A protein surface that mixes exposed hydrocarbon, backbone polar groups and charged side chains poses a problem of balance: a binder must cover the oily parts without leaving the polar ones buried and unpaired. The surface here belonged to the bacterial DNA-binding transcriptional regulator BolA, and the binder was a nanobody, numbered sequentially rather than by an antibody scheme. Every structure and outcome was a computed prediction, with nothing measured in a laboratory.

Target: MTTTTTRKDSIQSKLLHALAPVHLDVENESRMHSVPVGSETHFKVLVVSEAFRGLSPVERHRRVNEILREEFRAGLHALTIRAMTPDEWERQGGAGFQSPACLGGSKADPGAKSG

Starting nanobody: QVQLVESGGGLVQPGGSLRLSCAASGFTFSKHYMSWVRQAPGEGFEWVSSISTKGRARDGDSAKGRFTTSRDDAKNTLYLQMSNLQPEDTGVYYCATMQRLSGGGYTPSWGQGTQVTVSS

Structure prediction before any mutation:
Amino acid sequence: MTTTTTRKDSIQSKLLHALAPVHLDVENESRMHSVPVGSETHFKVLVVSEAFRGLSPVERHRRVNEILREEFRAGLHALTIRAMTPDEWERQGGAGFQSPACLGGSKADPGAKSG
Amino acid sequence: QVQLVESGGGLVQPGGSLRLSCAASGFTFSKHYMSWVRQAPGEGFEWVSSISTKGRARDGDSAKGRFTTSRDDAKNTLYLQMSNLQPEDTGVYYCATMQRLSGGGYTPSWGQGTQVTVSS
């Protein structure tokens, strides 16, 4: 049996294990950017976890980047992060996320929002 | 100290139903968001659903319309009612929560999982 573990699967598994989130969306956005076809270099993440309580947006970004350190070493180039607590997520209606195309509007960075 | 124990898995035919339970101990269950997560054979982990401290459930795409998540705070138990099960629902189902450490920081707590097998 050949296992086809994608970077998406690895990111999902690492975030689920480390953060026990109440919501997690991971999406490969490489095709929406000016990169070679078949790249696994650009991802967006919406992660909702109690672990973010009391952390600033910068601290939340750092936490996610630390969890995904090996992915960055292996070729992950860009990561758009929305990191929020469950209370923050519920206040926004418990929605998933949408990200604009990279060209011209490169980051609607959820981790830059307070909250 | 913290324990999460899943049960209720088994072998079921396509279209069938199962009710999973997660018995919790060692923490104040009613004050914690709880999640269901699954792992299919040869796949990564997938978020299935979560439920708030007030009992509001949120479903991942795989669960919408077929699974119902609930909690009974008096029994310290999380439930997943699964209906219209299909072979792609086969996997190990885990409950999970995030625990705050007394010195600051957080640690995840996971159960050991219960196997669900939907054979065609």

## Candidate 1: Y33W, S35D

In the binder's CDR1, Tyr33 rested on target Val22 and Pro86 and hydrogen-bonded to Asp87, while Ser35 bonded to the backbone of target Pro21. With both substituted, the binder was predicted to underperform the starting design badly. No reliable pose emerged. A carboxylate may have been a poor partner for that backbone, though neither substitution was isolated.

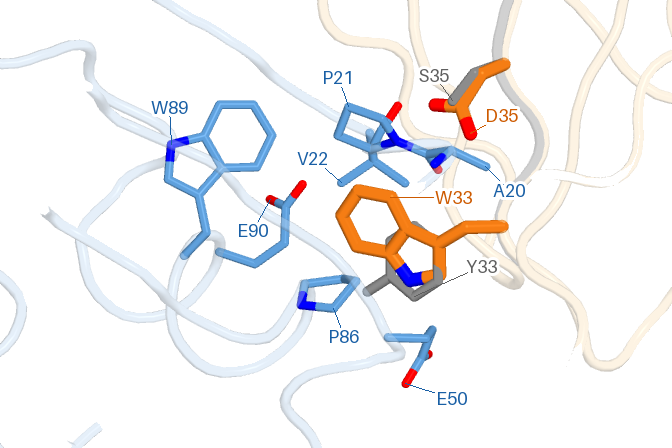
Y33W and S35D, overlaid on the earlier pose near Pro21, Val22 and Pro86, with old side chains gray, new ones orange and target residues blue. In every panel, a dashed line is a polar contact in that particular model; a bond that most other predictions lack is treated as absent in the text.

## Candidate 2: S35T, T97A

Alongside Ser35, this candidate altered CDR3's Thr97, which grazed target Ala20. The model indicated essentially unaltered binding, so the starting design remained the current lead. Ala97 made no lasting contact, but Thr35 kept the Pro21 bond, suggesting that a small hydroxyl side chain sufficed.

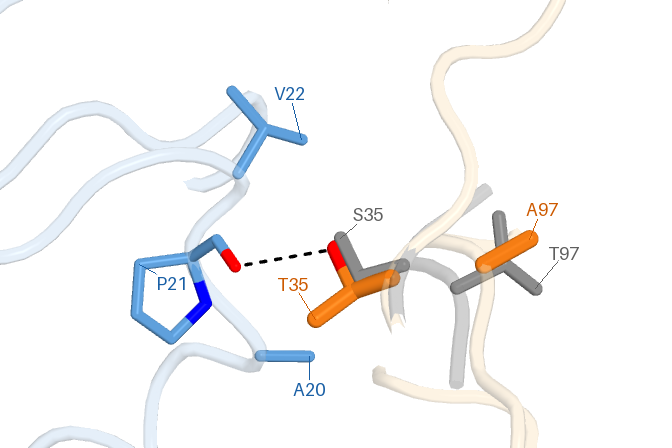
S35T and T97A beside Ala20, Pro21 and Val22.

## Candidate 3: Y33V, S50T

Tyr33 and CDR2's Ser50 both touched target Val22, the serine also bonding to its backbone. Following these substitutions, predicted binding was much weaker, with no dependable pose. Valine may have been too short, or threonine's methyl group intrusive.

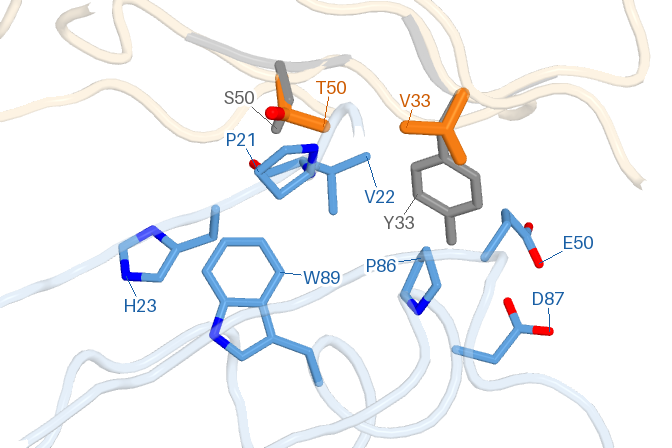
Y33V and S50T, overlaid on the earlier pose near Val22, His23 and Pro86.

## Candidate 4: Y33M

Here the tyrosine spanning target Val22, Pro86 and Asp87 was replaced alone. The variant was expected to fall far short of the current lead. It could not be placed with confidence, so a flexible hydrophobic chain apparently did not suffice.

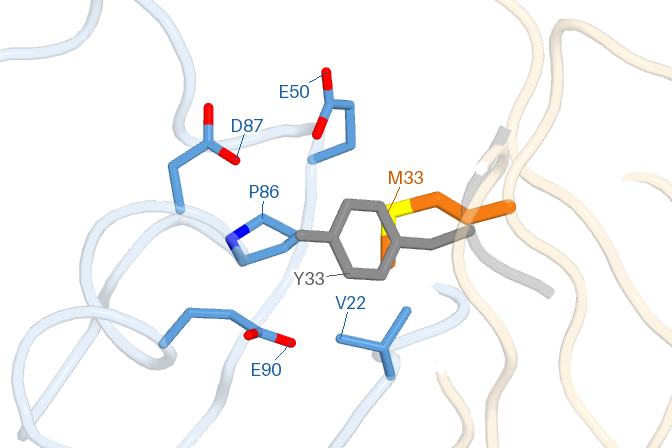
Y33M near Val22, Pro86 and Asp87.

## Candidate 5: H32N, G103T

Neither His32 in CDR1 nor Gly103 in CDR3 touched the target consistently. With both replaced, the binder roughly matched the current lead in the model. The new residues also stayed clear, which probably explained the tolerance.

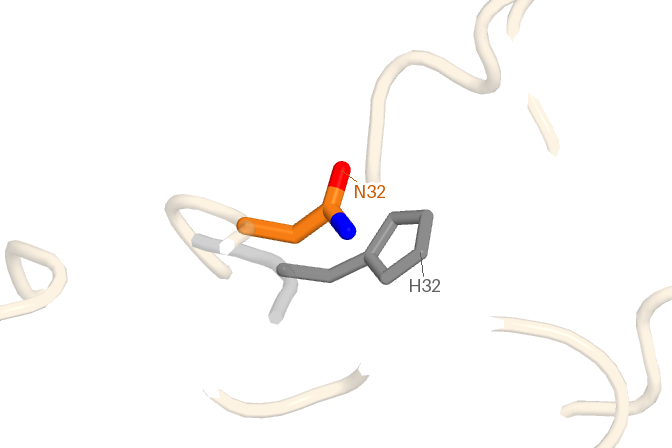
H32N, with no target residue close enough to draw.

## Candidate 6: S50Y, R100Q

Ser50 lay against target Val22, and CDR3's Arg100 only brushed target Arg53. The model indicated severely impaired binding and gave no trustworthy pose. A ring plausibly overfilled the serine's space, although Gln100 could have contributed.

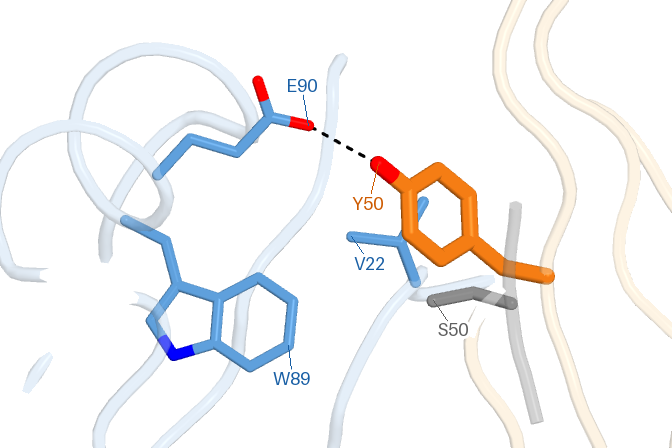
S50Y near Val22, Trp89 and Glu90.

## Candidate 7: Y33L

This substitution removed Tyr33's ring, on target Val22 and Pro86, and its hydroxyl, bonded to Asp87. Predicted binding was about as strong as before. Leu33 covered Val22 and Pro86 and reached Glu50, so the hydrogen bond seemed dispensable. Its contrast with methionine suggested that shape mattered as well as hydrophobicity.

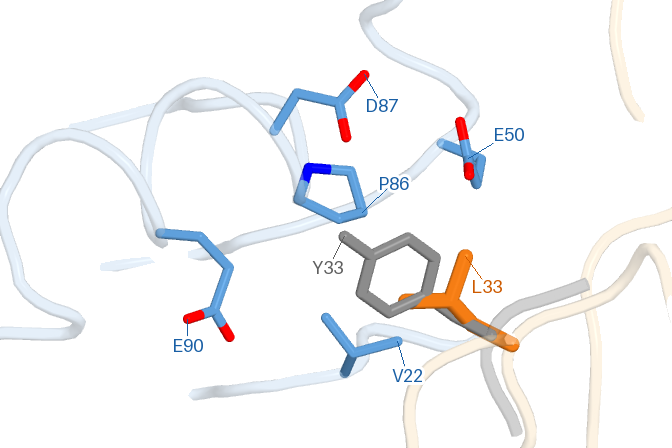
Y33L among Val22, Glu50 and Pro86.

## Candidate 8: Y33W, T107E

Tyr33, on the same target patch, was changed together with Thr107, a CDR3 residue without lasting contact. The variant was expected to surpass the current lead, and both substitutions were carried forward.

Trp33 gave up the Asp87 bond but extended from Val22 and Pro86 onto Trp89 and Glu90. Glu107 stayed clear, while binder Arg58 lost a bond to the Gly94 backbone and Met98 left Ala20. The broader ring was the likelier cause, though not isolated, which cast suspicion on Asp35 in the first candidate.

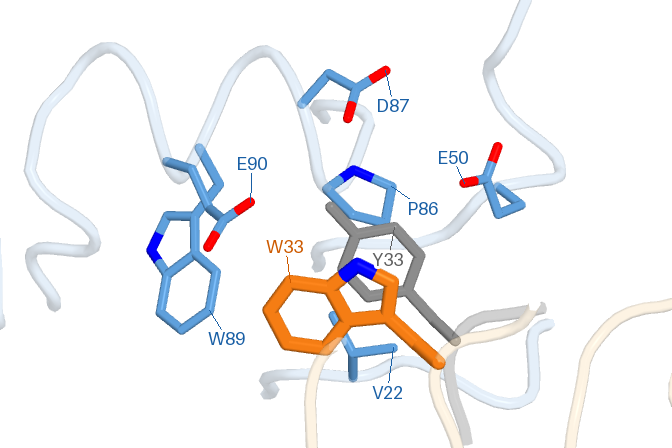
Y33W against Val22, Pro86, Trp89 and Glu90.

## Candidate 9: S35Y, R56P

Ser35 still bonded to target Pro21, whereas CDR2's Arg56 had no stable contact in this lead. With both substituted, the binder was predicted to underperform greatly, and no credible pose was found. Tyrosine may have crowded the target backbone, or proline distorted the loop.

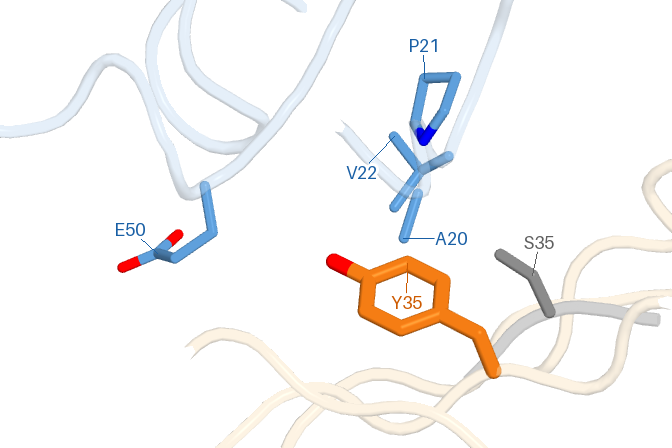
S35Y near Ala20, Pro21 and Val22.

## Candidate 10: Q99L

CDR3's Gln99 made no persistent contact with the target. The model indicated improved binding, and Q99L joined the current lead. Leu99 stayed clear too, but neighboring Met98 regained target Ala20, hinting at an indirect effect on loop shape.

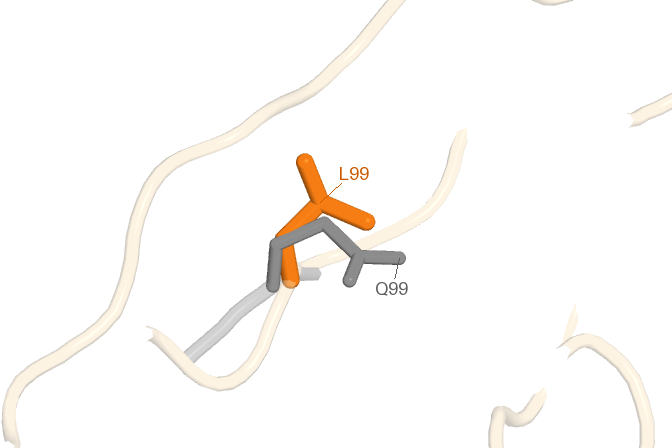
Q99L, with no target residue close enough to draw.

## Candidate 11: S35N, R58G

Ser35 held the target's Pro21 backbone, and CDR2's Arg58 lay on target Trp89 and Gly94. Following these substitutions, predicted binding was weaker. Asn35 bonded to the Ala20 backbone instead, and Gly58 lost touch. Either change could have outweighed new contacts elsewhere, including those of binder Phe45 and Trp47 with Leu16.

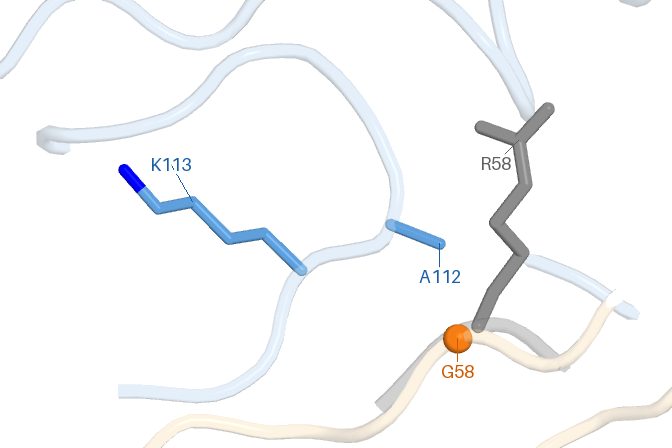
R58G near Ala112 and Lys113, with the old binder overlaid on the new pose.

## Candidate 12: W33V, R58T

Trp33 and Arg58 both leaned on target Trp89, with Trp33 also covering Val22, Pro86 and Glu90. The variant was expected to fall far short of the current lead. No convincing pose remained, perhaps because two short side chains left this patch uncovered.

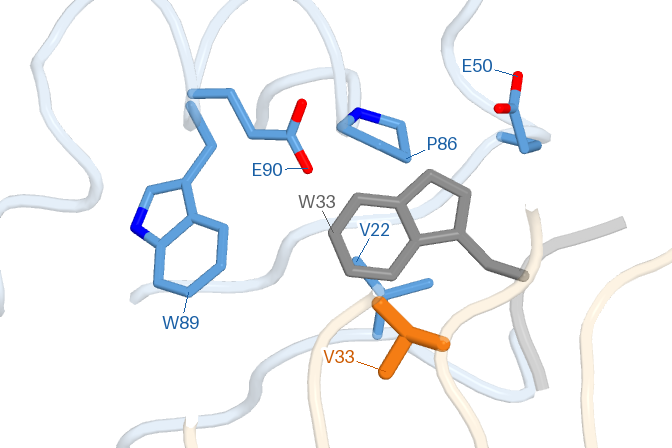
W33V near Val22, Pro86 and Trp89.

## Candidate 13: W33Y, Y106P

This candidate changed Trp33, on the patch around target Pro86, and CDR3's Tyr106, which lay across target Glu50, Ala51 and Arg53. The binder was predicted to underperform the current lead. Tyr33 hydrogen-bonded to Glu90 but missed Trp89, and Pro106 retained only Ala51. Reduced coverage at either position could have been responsible.

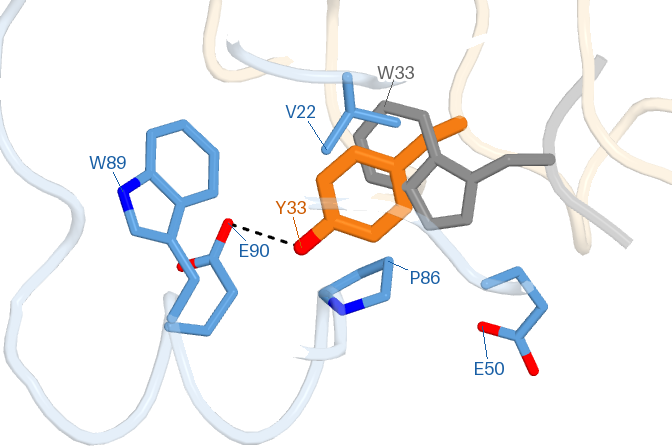
W33Y near Val22, Pro86, Trp89 and Glu90.

## Candidate 14: G105K, Y106K

In CDR3, Gly105 had no lasting contact, while Tyr106 covered target Glu50, Ala51 and Arg53. The model indicated improved binding, and both lysines entered the current lead.

Lys105 stayed clear. Lys106 rested on Ala51 and hydrogen-bonded to the Arg53 backbone, and binder Arg100 now lay against Glu50. Added positive charge may have suited the acidic Glu50, but neither lysine could be credited alone.

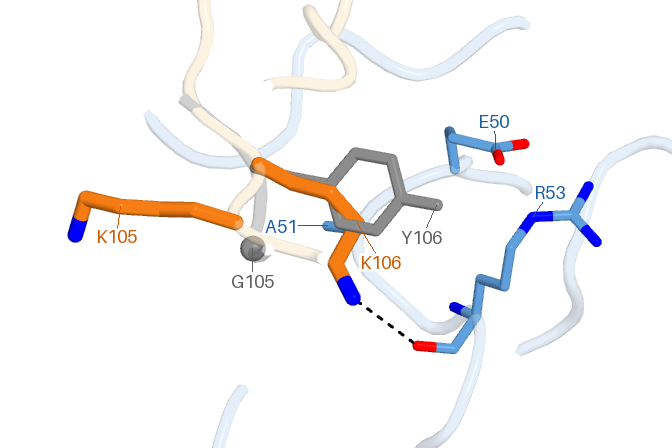
Y106K and G105K near Glu50, Ala51 and Arg53.

## Candidate 15: W33F, R56Q

Both old residues engaged target Glu90 in this lead, Trp33 with its ring and Arg56 through a salt bridge. Following their replacement, predicted binding was weaker. Phe33 kept only Val22 and Pro86, and neutral Gln56 merely skimmed Glu90, so the smaller ring and lost charge were both plausible causes.

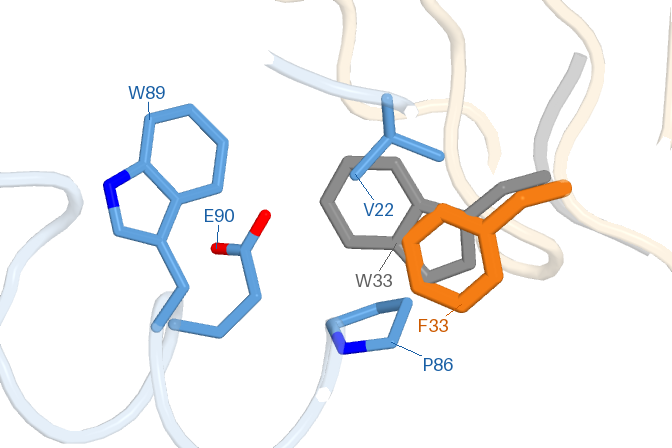
W33F near Val22, Pro86, Trp89 and Glu90.

## Candidate 16: W33R, S52Y

Trp33 spanned target Val22, Pro86, Trp89 and Glu90, the last of which CDR2's Ser52 touched lightly. The variant was expected to fall short of the current lead. Arg33 kept Val22 and Pro86 and formed a salt bridge with Asp87, while Tyr52 met Val22, Pro86 and Glu90. These gains may not have repaid the loss of Trp89 and the positive charge placed near target Arg53.

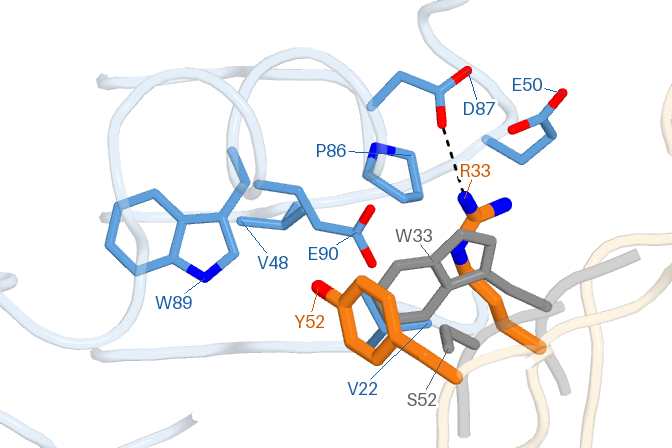
W33R and S52Y among Val22, Pro86, Asp87 and Glu90.

## Candidate 17: S35F

Ser35, bonded to the target's Pro21 backbone, was replaced alone. With S35F in place, the binder was predicted to underperform by a wide margin. Phe35 touched Ala20, Pro21 and Val22 but could not form that bond. Together with the other variants here, this suggested a need for a small, neutral hydrogen-bonding group.

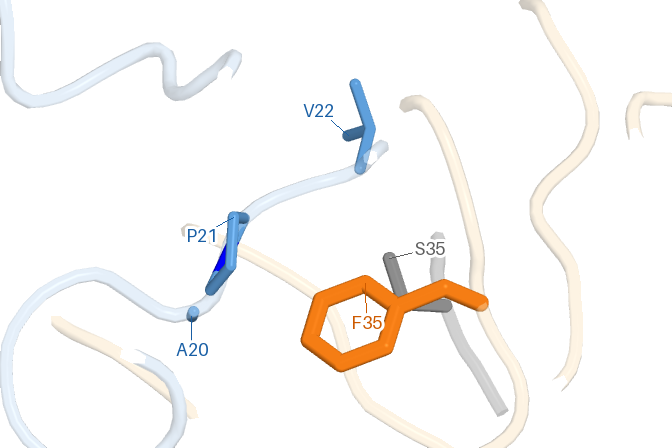
S35F against Ala20, Pro21 and Val22.

## What the predictions favored

The best design was candidate 14, carrying Y33W, Q99L, G105K, Y106K and T107E. Its interface was modelled confidently, and its predicted binding far exceeded that of the start.

Final nanobody: QVQLVESGGGLVQPGGSLRLSCAASGFTFSKHWMSWVRQAPGEGFEWVSSISTKGRARDGDSAKGRFTTSRDDAKNTLYLQMSNLQPEDTGVYYCATMLRLSGGKKEPSWGQGTQVTVSS

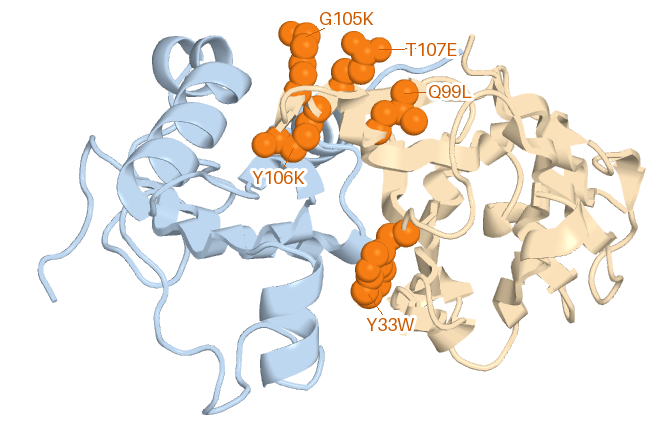
The final complex, with the target pale blue, the binder pale orange and the side chains that differ from the start as orange spheres.

The predictions favored a broad ring at binder position 33, with tryptophan covering target Val22, Pro86, Trp89 and Glu90. They favored small hydroxyl residues against the target backbone: serine or threonine at 35 for Pro21, and serine at 50 for Val22. Binder Arg56 and Arg100 paired with target Glu90 and Glu50, Arg58 lay on Trp89, and Lys106 reached the Arg53 backbone. Leucine at 99 appeared to help indirectly.

Never varied, binder Val37, Phe45, Trp47 and Trp110 supplied hydrophobic contact from target Ser13 to His23, and Met98 covered Leu19, Ala20, Glu50 and Ala51.

The clearest choices to avoid were phenylalanine at 35 and methionine at 33. Paired substitutions also argued, less directly, against aspartate, asparagine or tyrosine at 35, valine at 33, enlarging Ser50, and removing the arginines at 56 and 58.